The target was a zinc finger CHC2-type domain-containing protein from Planctomycetia.

Target sequence: MIDPDRLRRVRNELPMAVLIAALGRDGPPSKIRDGRFIFLCPHCGEMDAAVNPRNNLGHCFACAKNLNTIDLVMRLGYDFVTAVAVLEGLLERHCSRRPKGGTTLPAR

Starting nanobody, numbered sequentially along the chain: EVQLVESGGGLVQPGRSLTLSCAASGFTSRIYAMGWYRQAPGKQRELVAAIWGDIIRYADSVKGRFTISRDNAKNSIYLQMNSLRPEDTALYYCAASGEVDGVYSEYWGQGTQVTVSS

In silico complex, binder last:
Amino acid sequence: MIDPDRLRRVRNELPMAVLIAALGRDGPPSKIRDGRFIFLCPHCGEMDAAVNPRNNLGHCFACAKNLNTIDLVMRLGYDFVTAVAVLEGLLERHCSRRPKGGTTLPAR
Amino acid sequence: EVQLVESGGGLVQPGRSLTLSCAASGFTSRIYAMGWYRQAPGKQRELVAAIWGDIIRYADSVKGRFTISRDNAKNSIYLQMNSLRPEDTALYYCAASGEVDGVYSEYWGQGTQVTVSS
Repeated sequence: MIDPDRLRRVRNELPMAVLIAALGRDGPPSKIRDGRFIFLCPHCGEMDAAVNPRNNLGHCFACAKNLNTIDLVMRLGYDFVTAVAVLEGLLERHCSRRPKGGTTLPAR
Repeated sequence: EVQLVESGGGLVQPGRSLTLSCAASGFTSRIYAMGWYRQAPGKQRELVAAIWGDIIRYADSVKGRFTISRDNAKNSIYLQMNSLRPEDTALYYCAASGEVDGVYSEYWGQGTQVTVSS
């Protein structure tokens, strides 16, 4: 059984757009439409899936399915446990690459 | 259990209007999206209009003629269909997607028939 906090982190702390970019050619094609990130739905193949940044959930308007980060990775053929491990590695890279406030000037 | 109940379908002449309604019940957690989809005989089911958070999405074929609206207090959506055409003839399904018992799922109503004919 995977620790619930590990599941929460990979679902919520790795932005879907970052995951899709990191997957490159293995992930769904994506683009910006009217200022909003969209990607090809892995379930139905329509370019009509959007991401809600407040909960990091994808929704395909063409087929009505929801998908999270784990669902995306599993569509590559990984089982659930392996998909979580893949996402944890990507999350670690994402957290290490984000600009940090380490040398940010004090606010006062 | 989850139930979606559509109403408002019927037979109308081209150029007329109809309003579809859909009420959702039985969800034990959040509904993230609701929408209208349609299927004509011999065709695949297609999006008509959907609401997901603050995002509203219309199929190109209905933009400017159809308007989706939502009443969150009633977990209900409506579809105002103006300037109806014979090509709008289809079985119209309400769909909802959300979380039930920690699992993301989508649910479909049984559909309401809209027929646009002279």

All structures and changes in binding described here were predicted by computation, and none was measured.

The first trial put aspartate in place of Glu106, a CDR3 residue that formed a salt bridge with target Lys65. Predicted affinity decreased sharply, and the starting design remained the template. The variant could not be placed reliably on the target. Aspartate keeps the charge but is one methylene shorter, so reach may have mattered in this particular sequence, though no contacts were available to confirm it.

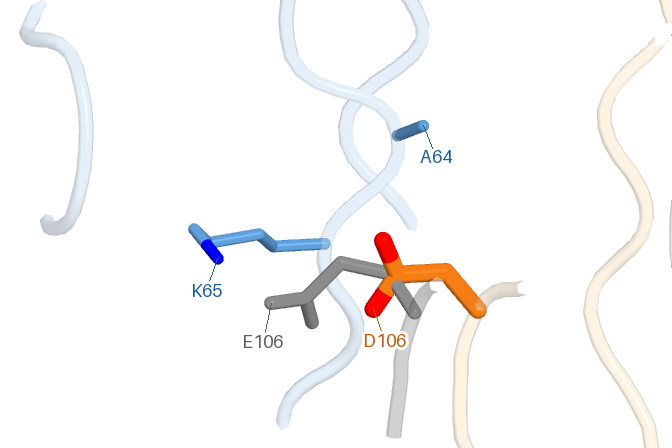
Aspartate (orange) in place of binder Glu106 (gray), with target Ala64 and Lys65 (blue). Dashes in these pictures mark polar contacts in a single prediction; the description keeps to bonds found in a majority of the models.

The second trial combined asparagine in place of Tyr32, arginine in place of Ser97 and leucine in place of Tyr104. Both tyrosines had rested on target Leu57, Tyr104 also met target Asn66 and Asn68, and Ser97 hydrogen-bonded to that same Asn66. The variant was a far poorer predicted binder, with no dependable binding geometry. A long, charged arginine may have crowded the serine's site, but the three effects could not be separated.

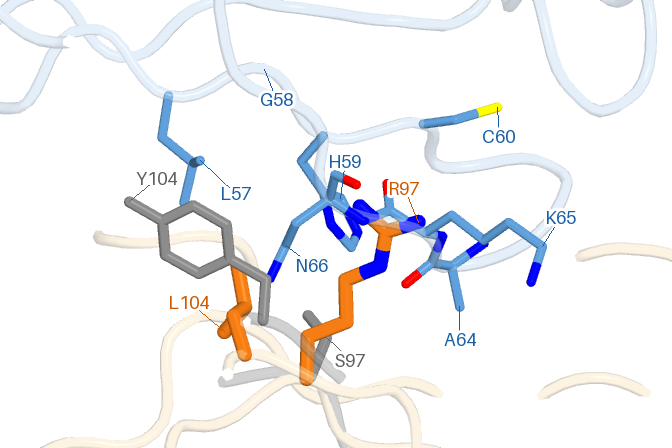
Leucine in place of Tyr104 and arginine in place of Ser97, overlaid on the template's pose near target Leu57, His59 and Asn66.

Next came asparagine in place of Trp52 and tyrosine in place of Glu106. The CDR2 tryptophan had covered target Ala50, Val51, Asn52, Leu57, Gly58, His59 and Phe61, while the glutamate paired with target Lys65. These mutations were expected to reduce affinity greatly. The modelled complex was uncertain, plausibly because a broad nonpolar surface and a charge pair were removed together.

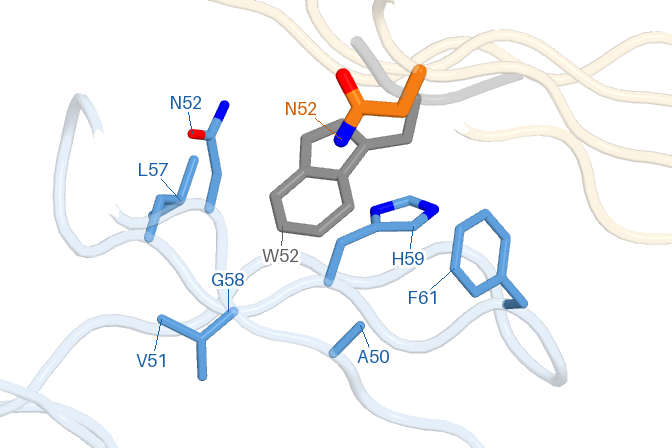
Asparagine in place of Trp52, overlaid on the template's pose near target Val51, Leu57, His59 and Phe61.

The fourth trial tested phenylalanine in place of Ala95, at the base of CDR3, where the alanine only grazed target Ala64. This alone made a much poorer predicted binder, without a clear docking position. The likely lesson was that a residue with little contact need not have room for a ring.

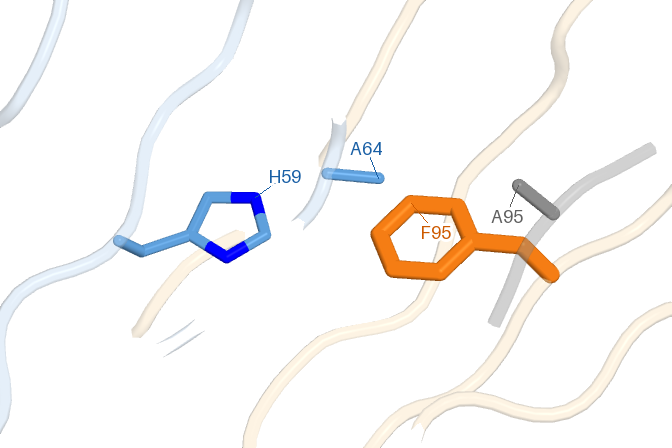
Phenylalanine in place of Ala95, with target His59 and Ala64.

In the fifth trial, tyrosine went in place of both Ile55 and Arg57 in CDR2. Each had leaned on target Phe61. The isoleucine also touched target Arg36, and the arginine formed a salt bridge with target Asp48 while lying near the like charge of target Arg33. Predicted affinity decreased steeply, and no trustworthy complex emerged. Losing the salt bridge may have outweighed any relief from repulsion.

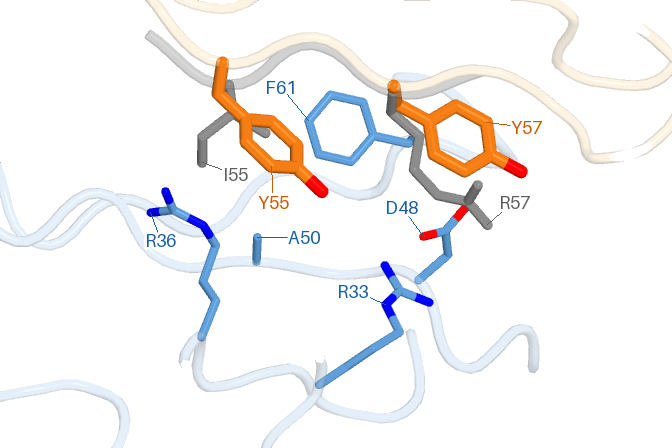
Tyrosines in place of Ile55 and Arg57, overlaid on the template's pose near target Arg33, Arg36, Asp48 and Phe61.

The sixth trial brought phenylalanine in place of Trp52, alanine in place of Ser97 and aspartate in place of Glu106. The old residues had supplied, respectively, the broad packing around target His59, a hydrogen bond to target Asn66 and the salt bridge to target Lys65. The result was a better predicted binder and became the template. Phe52 kept the tryptophan's partners except target Ala50, Ala97 made only glancing contacts, and Tyr104 left target Asn68. Asp106 still paired with target Lys65, so aspartate could reach it here despite faring badly alone. The contacts did not explain the gain, and no single mutation could be credited.

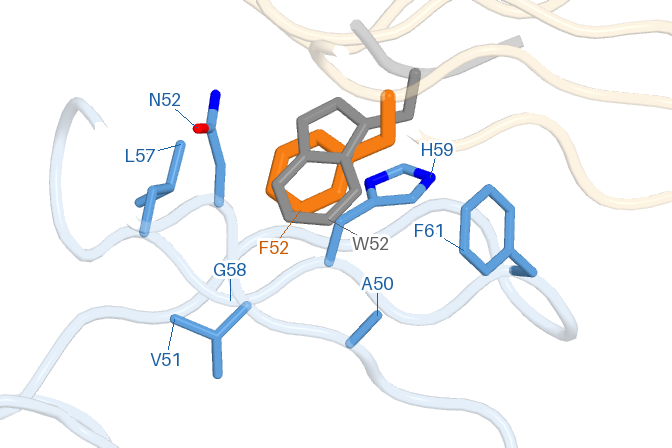
Phenylalanine in place of Trp52, with target Ala50, Val51, Asn52, Leu57, His59 and Phe61.

On this template, the seventh trial placed asparagine in place of both Tyr32 and Asp54, and leucine in place of Arg57. Tyr32 had lain against target Leu57, Asp54 had brushed target Arg54, and Arg57 had engaged target Asp48 and Phe61. A large decrease in predicted affinity followed, and the binding mode was unresolved. Loss of the Asp48 salt bridge was again a possible cause, though not an isolated one.

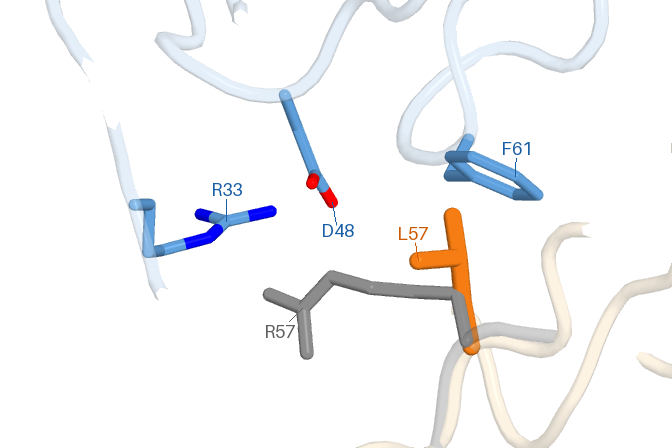
Leucine in place of Arg57, overlaid on the template's pose near target Arg33, Asp48 and Phe61.

The eighth trial used arginine in place of Ala50, leucine in place of Ile55 and valine in place of Tyr104. The first two positions had flanked target Phe61, with Ile55 also on target Arg36, and the tyrosine had touched target Leu57. The set was expected to reduce affinity severely. No reliable complex showed why, but an arginine probably fitted badly where a methyl group had met an aromatic ring.

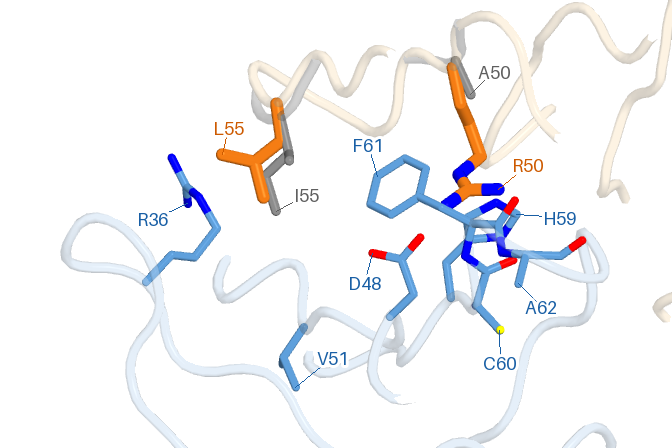
Leucine in place of Ile55 and arginine in place of Ala50, overlaid on the template's pose near target Arg36, Asp48 and Phe61.

The ninth trial paired isoleucine in place of Tyr32, which contacted target Leu57, with arginine in place of Gly98, which skimmed target Asn66. Predicted affinity was essentially unchanged, and the template was kept. Ile32 still met Leu57, suggesting that this contact needed no ring, and Arg98 found no lasting partner. Binder Glu99 gained contact with target Leu57, and Tyr104 with target Asn66 and the Leu67 backbone, without net benefit.

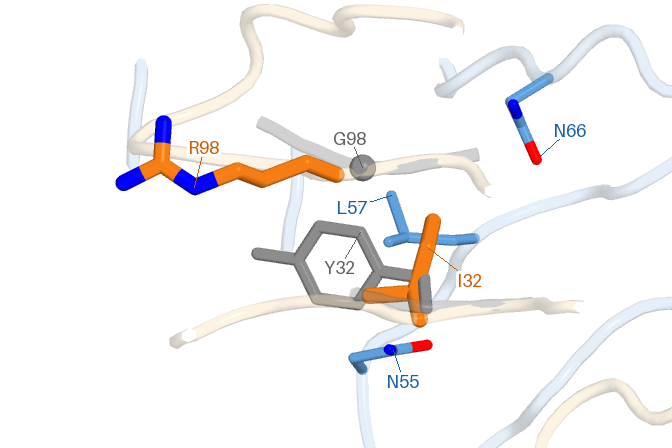
Isoleucine in place of Tyr32 and arginine in place of Gly98, with target Asn55, Leu57 and Asn66.

Arginine in place of Gly98, beside target Asn66, returned in the tenth trial with leucine in place of Asp106, the partner of target Lys65. This was a far poorer predicted binder that settled into no convincing orientation. Since Arg98 had been tolerated in the previous combination, suspicion fell on the leucine, which cannot balance a lysine's charge.

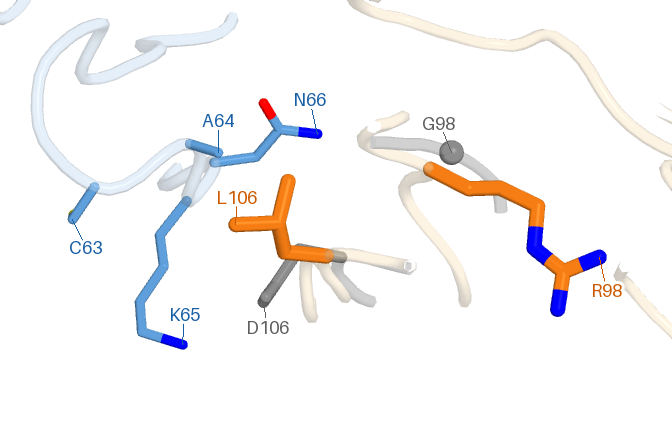
Leucine in place of Asp106 and arginine in place of Gly98, overlaid on the template's pose near target Lys65 and Asn66.

The eleventh trial introduced serine in place of Arg30, a CDR1 residue without a stable target contact, and asparagine in place of Tyr104, which lay on target Leu57. Predicted affinity increased, and both mutations were carried forward. Ser30 had no steady partner either, Asn104 only brushed target Leu57 and Asn66, and Ala97 now sat against Asn66. Removing the bulky ring may have let CDR3 settle closer, although an indirect effect of Ser30 remained possible.

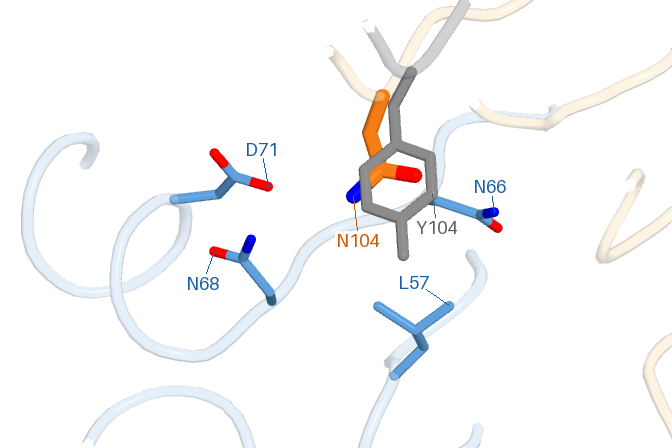
Asparagine in place of Tyr104, with target Leu57, Asn66, Asn68 and Asp71.

The twelfth trial made one mutation in CDR1, threonine in place of Tyr32, whose ring had rested on target Leu57. It was expected to enhance affinity, and the variant became the template. Thr32 kept that contact and added a hydrogen bond to target Asn66. Binder Asn104 now also packed against and hydrogen-bonded to Asn66 as Ala97 eased away, and the Gly102 backbone bonded to target Asn68. With both a methyl and a hydroxyl, threonine apparently suited a spot where a nonpolar side chain adjoined an amide.

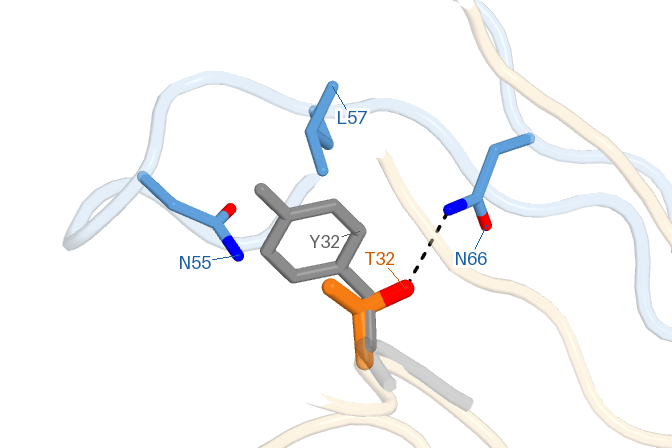
Threonine in place of Tyr32, with target Asn55, Leu57 and Asn66.

The thirteenth trial put tyrosine in place of both Asp54 and Gly102, and glycine in place of Ala97. Asp54 had no consistent partner, Gly102 bonded through its backbone to target Asn68, and Ala97 lightly touched target His59, Ala64 and Asn66. Predicted affinity decreased greatly, leaving the complex ill defined. Glycine permits backbone angles that other residues resist, so removing one and adding another could have reshaped CDR3.

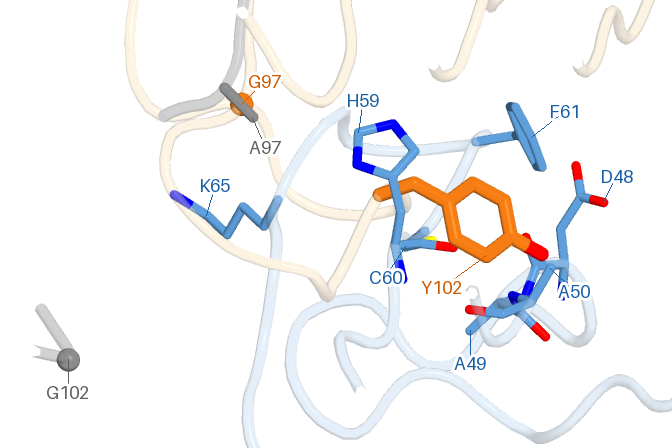
Tyrosine in place of Gly102 and glycine in place of Ala97, overlaid on the template's pose with target Asp48, His59, Phe61 and Lys65.

The fourteenth trial joined phenylalanine in place of Thr32, asparagine in place of Ala33 and valine in place of Arg57. On the target, the threonine had engaged Leu57 and Asn66, the alanine His59, and the arginine Asp48 and Phe61. A much poorer predicted binder resulted, with no credible placement. The new side chains could supply neither the threonine's hydrogen bond nor the salt bridge, and either loss, or crowding at His59, might have been responsible.

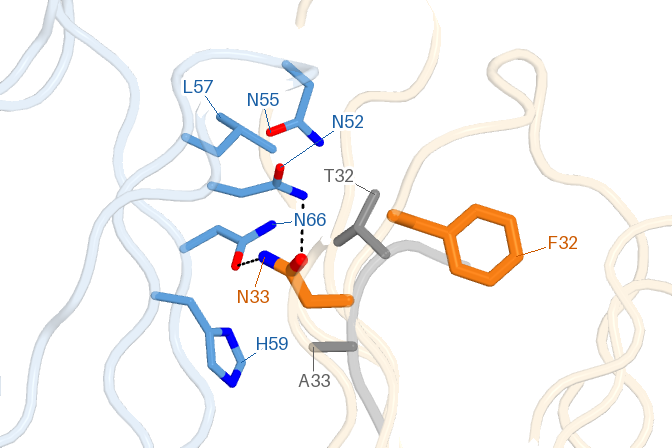
Asparagine in place of Ala33 and phenylalanine in place of Thr32, with target Leu57, His59 and Asn66.

The fifteenth trial tested tyrosine in place of Phe52, lysine in place of Arg57 and threonine in place of Gly98. These residues had covered the patch around target His59, paired with target Asp48 and grazed target Asn66, respectively. Predicted affinity held about level, so the template stayed. Tyr52 hydrogen-bonded to target Asn55 and the Leu57 backbone but lost some packing, and the Thr98 backbone bonded to target Asn66. Lys57 preserved the salt bridge, suggesting that either positive side chain could serve.

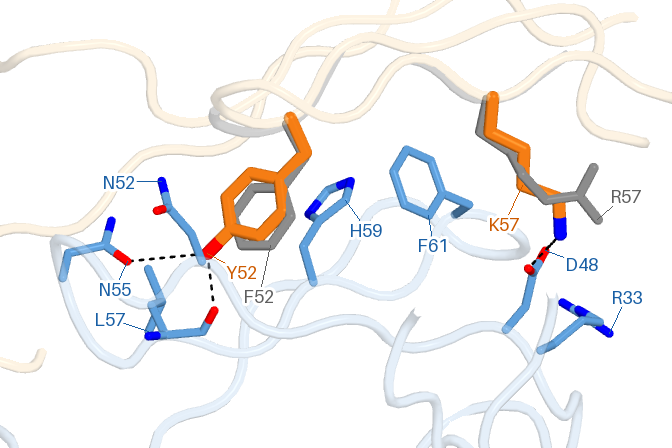
Tyrosine in place of Phe52 and lysine in place of Arg57, with target Asp48, Asn55, Leu57 and Phe61.

The sixteenth trial combined leucine in place of Phe52, aspartate in place of Gly53 and threonine in place of Asn104. Phe52 had spanned the same patch, Gly53 had just reached target Asn52, and Asn104 had hydrogen-bonded to target Asn66 and Asp71. The variant was a comparable predicted binder and was not adopted. Asp53 formed a salt bridge with target Arg54, Thr104 kept the Asp71 bond, and CDR3 gained contacts with target Asn66 and Asn68. However, Leu52 covered less of the patch and Thr32 left target Leu57, so gains and losses may have cancelled.

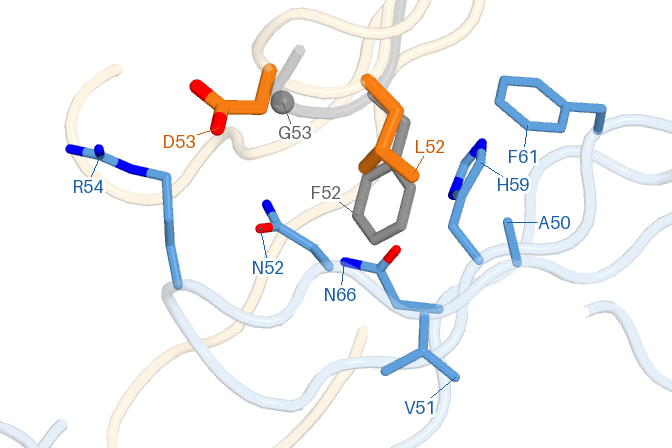
Leucine in place of Phe52 and aspartate in place of Gly53, with target Asn52, Arg54, His59 and Phe61.

The seventeenth trial isolated tyrosine in place of Phe52, whose ring touched target Val51, Asn52, Leu57, Gly58, His59 and Phe61. The mutation was expected to leave affinity much the same, and the template was retained. Tyr52 again bonded to target Asn55 and the Leu57 backbone, while target Asn66 gained a hydrogen bond with the binder's Gly98 backbone and lost that with Asn104. A hydroxyl gives up water to bond at an interface, which may explain why the additions brought no advantage.

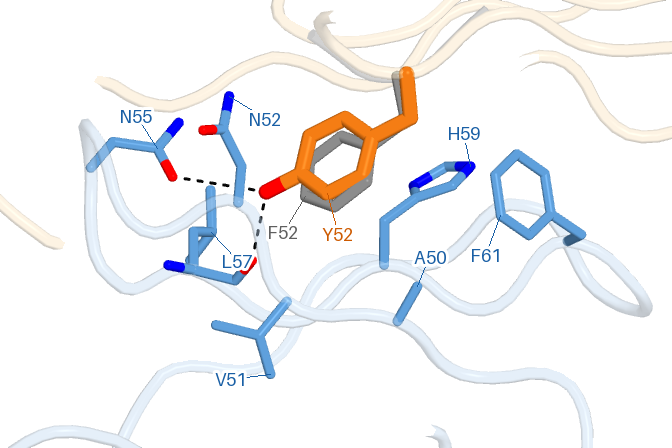
Tyrosine in place of Phe52, with target Val51, Asn55, Leu57, His59 and Phe61.

The eighteenth trial put valine in place of Thr32, which touched target Leu57 and hydrogen-bonded to target Asn66. Predicted affinity decreased. Val32 kept the Leu57 contact, but the hydrogen bonds to Asn66 from both position 32 and Asn104 disappeared. Valine has nearly the shape of threonine with a methyl for the hydroxyl, so the comparison pointed to that hydroxyl as a support for the local polar network.

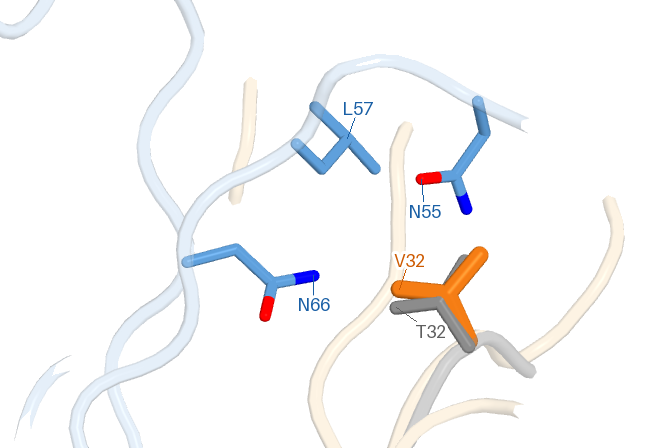
Valine in place of Thr32, with target Asn55, Leu57 and Asn66.

The best design overall was the template from the twelfth trial, a far better predicted binder than the start, with a confidently modelled interface. It carried Ser30, Thr32, Phe52, Ala97, Asn104 and Asp106.

Final sequence: EVQLVESGGGLVQPGRSLTLSCAASGFTSSITAMGWYRQAPGKQRELVAAIFGDIIRYADSVKGRFTISRDNAKNSIYLQMNSLRPEDTALYYCAAAGEVDGVNSDYWGQGTQVTVSS

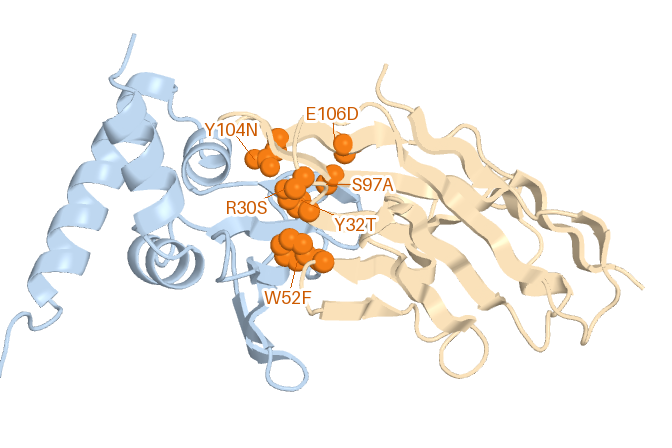
The whole final complex, with the target pale blue, the binder pale orange and the side chains that differ from the start as orange spheres.

For this target, the predictions favored a nonpolar centre with polar partners around it. Binder Phe52 covered the surface around target Leu57, His59 and Phe61, and tyrosine did about as well, as did leucine alongside other mutations. Small Ala33 and Ala50, together with Ile55, completed that centre. The untested framework residues Tyr37 and Trp108 met target Ala64, with Tyr37 also holding target Phe61.

Around the centre, the predictions favored a positive side chain at binder position 57 for target Asp48 and an acidic one at 106 for target Lys65. They also preferred compact hydrogen-bonding residues, Thr32 and Asn104, around target Asn66 and Asp71, with the Gly102 backbone reaching target Asn68. They disfavored valine at 32, a ring at 95, and combinations that removed either salt bridge or put bulky residues at 50, 97 or 102. Additional hydrogen bonds or charge pairs did not always increase predicted affinity when other contacts were given up in exchange.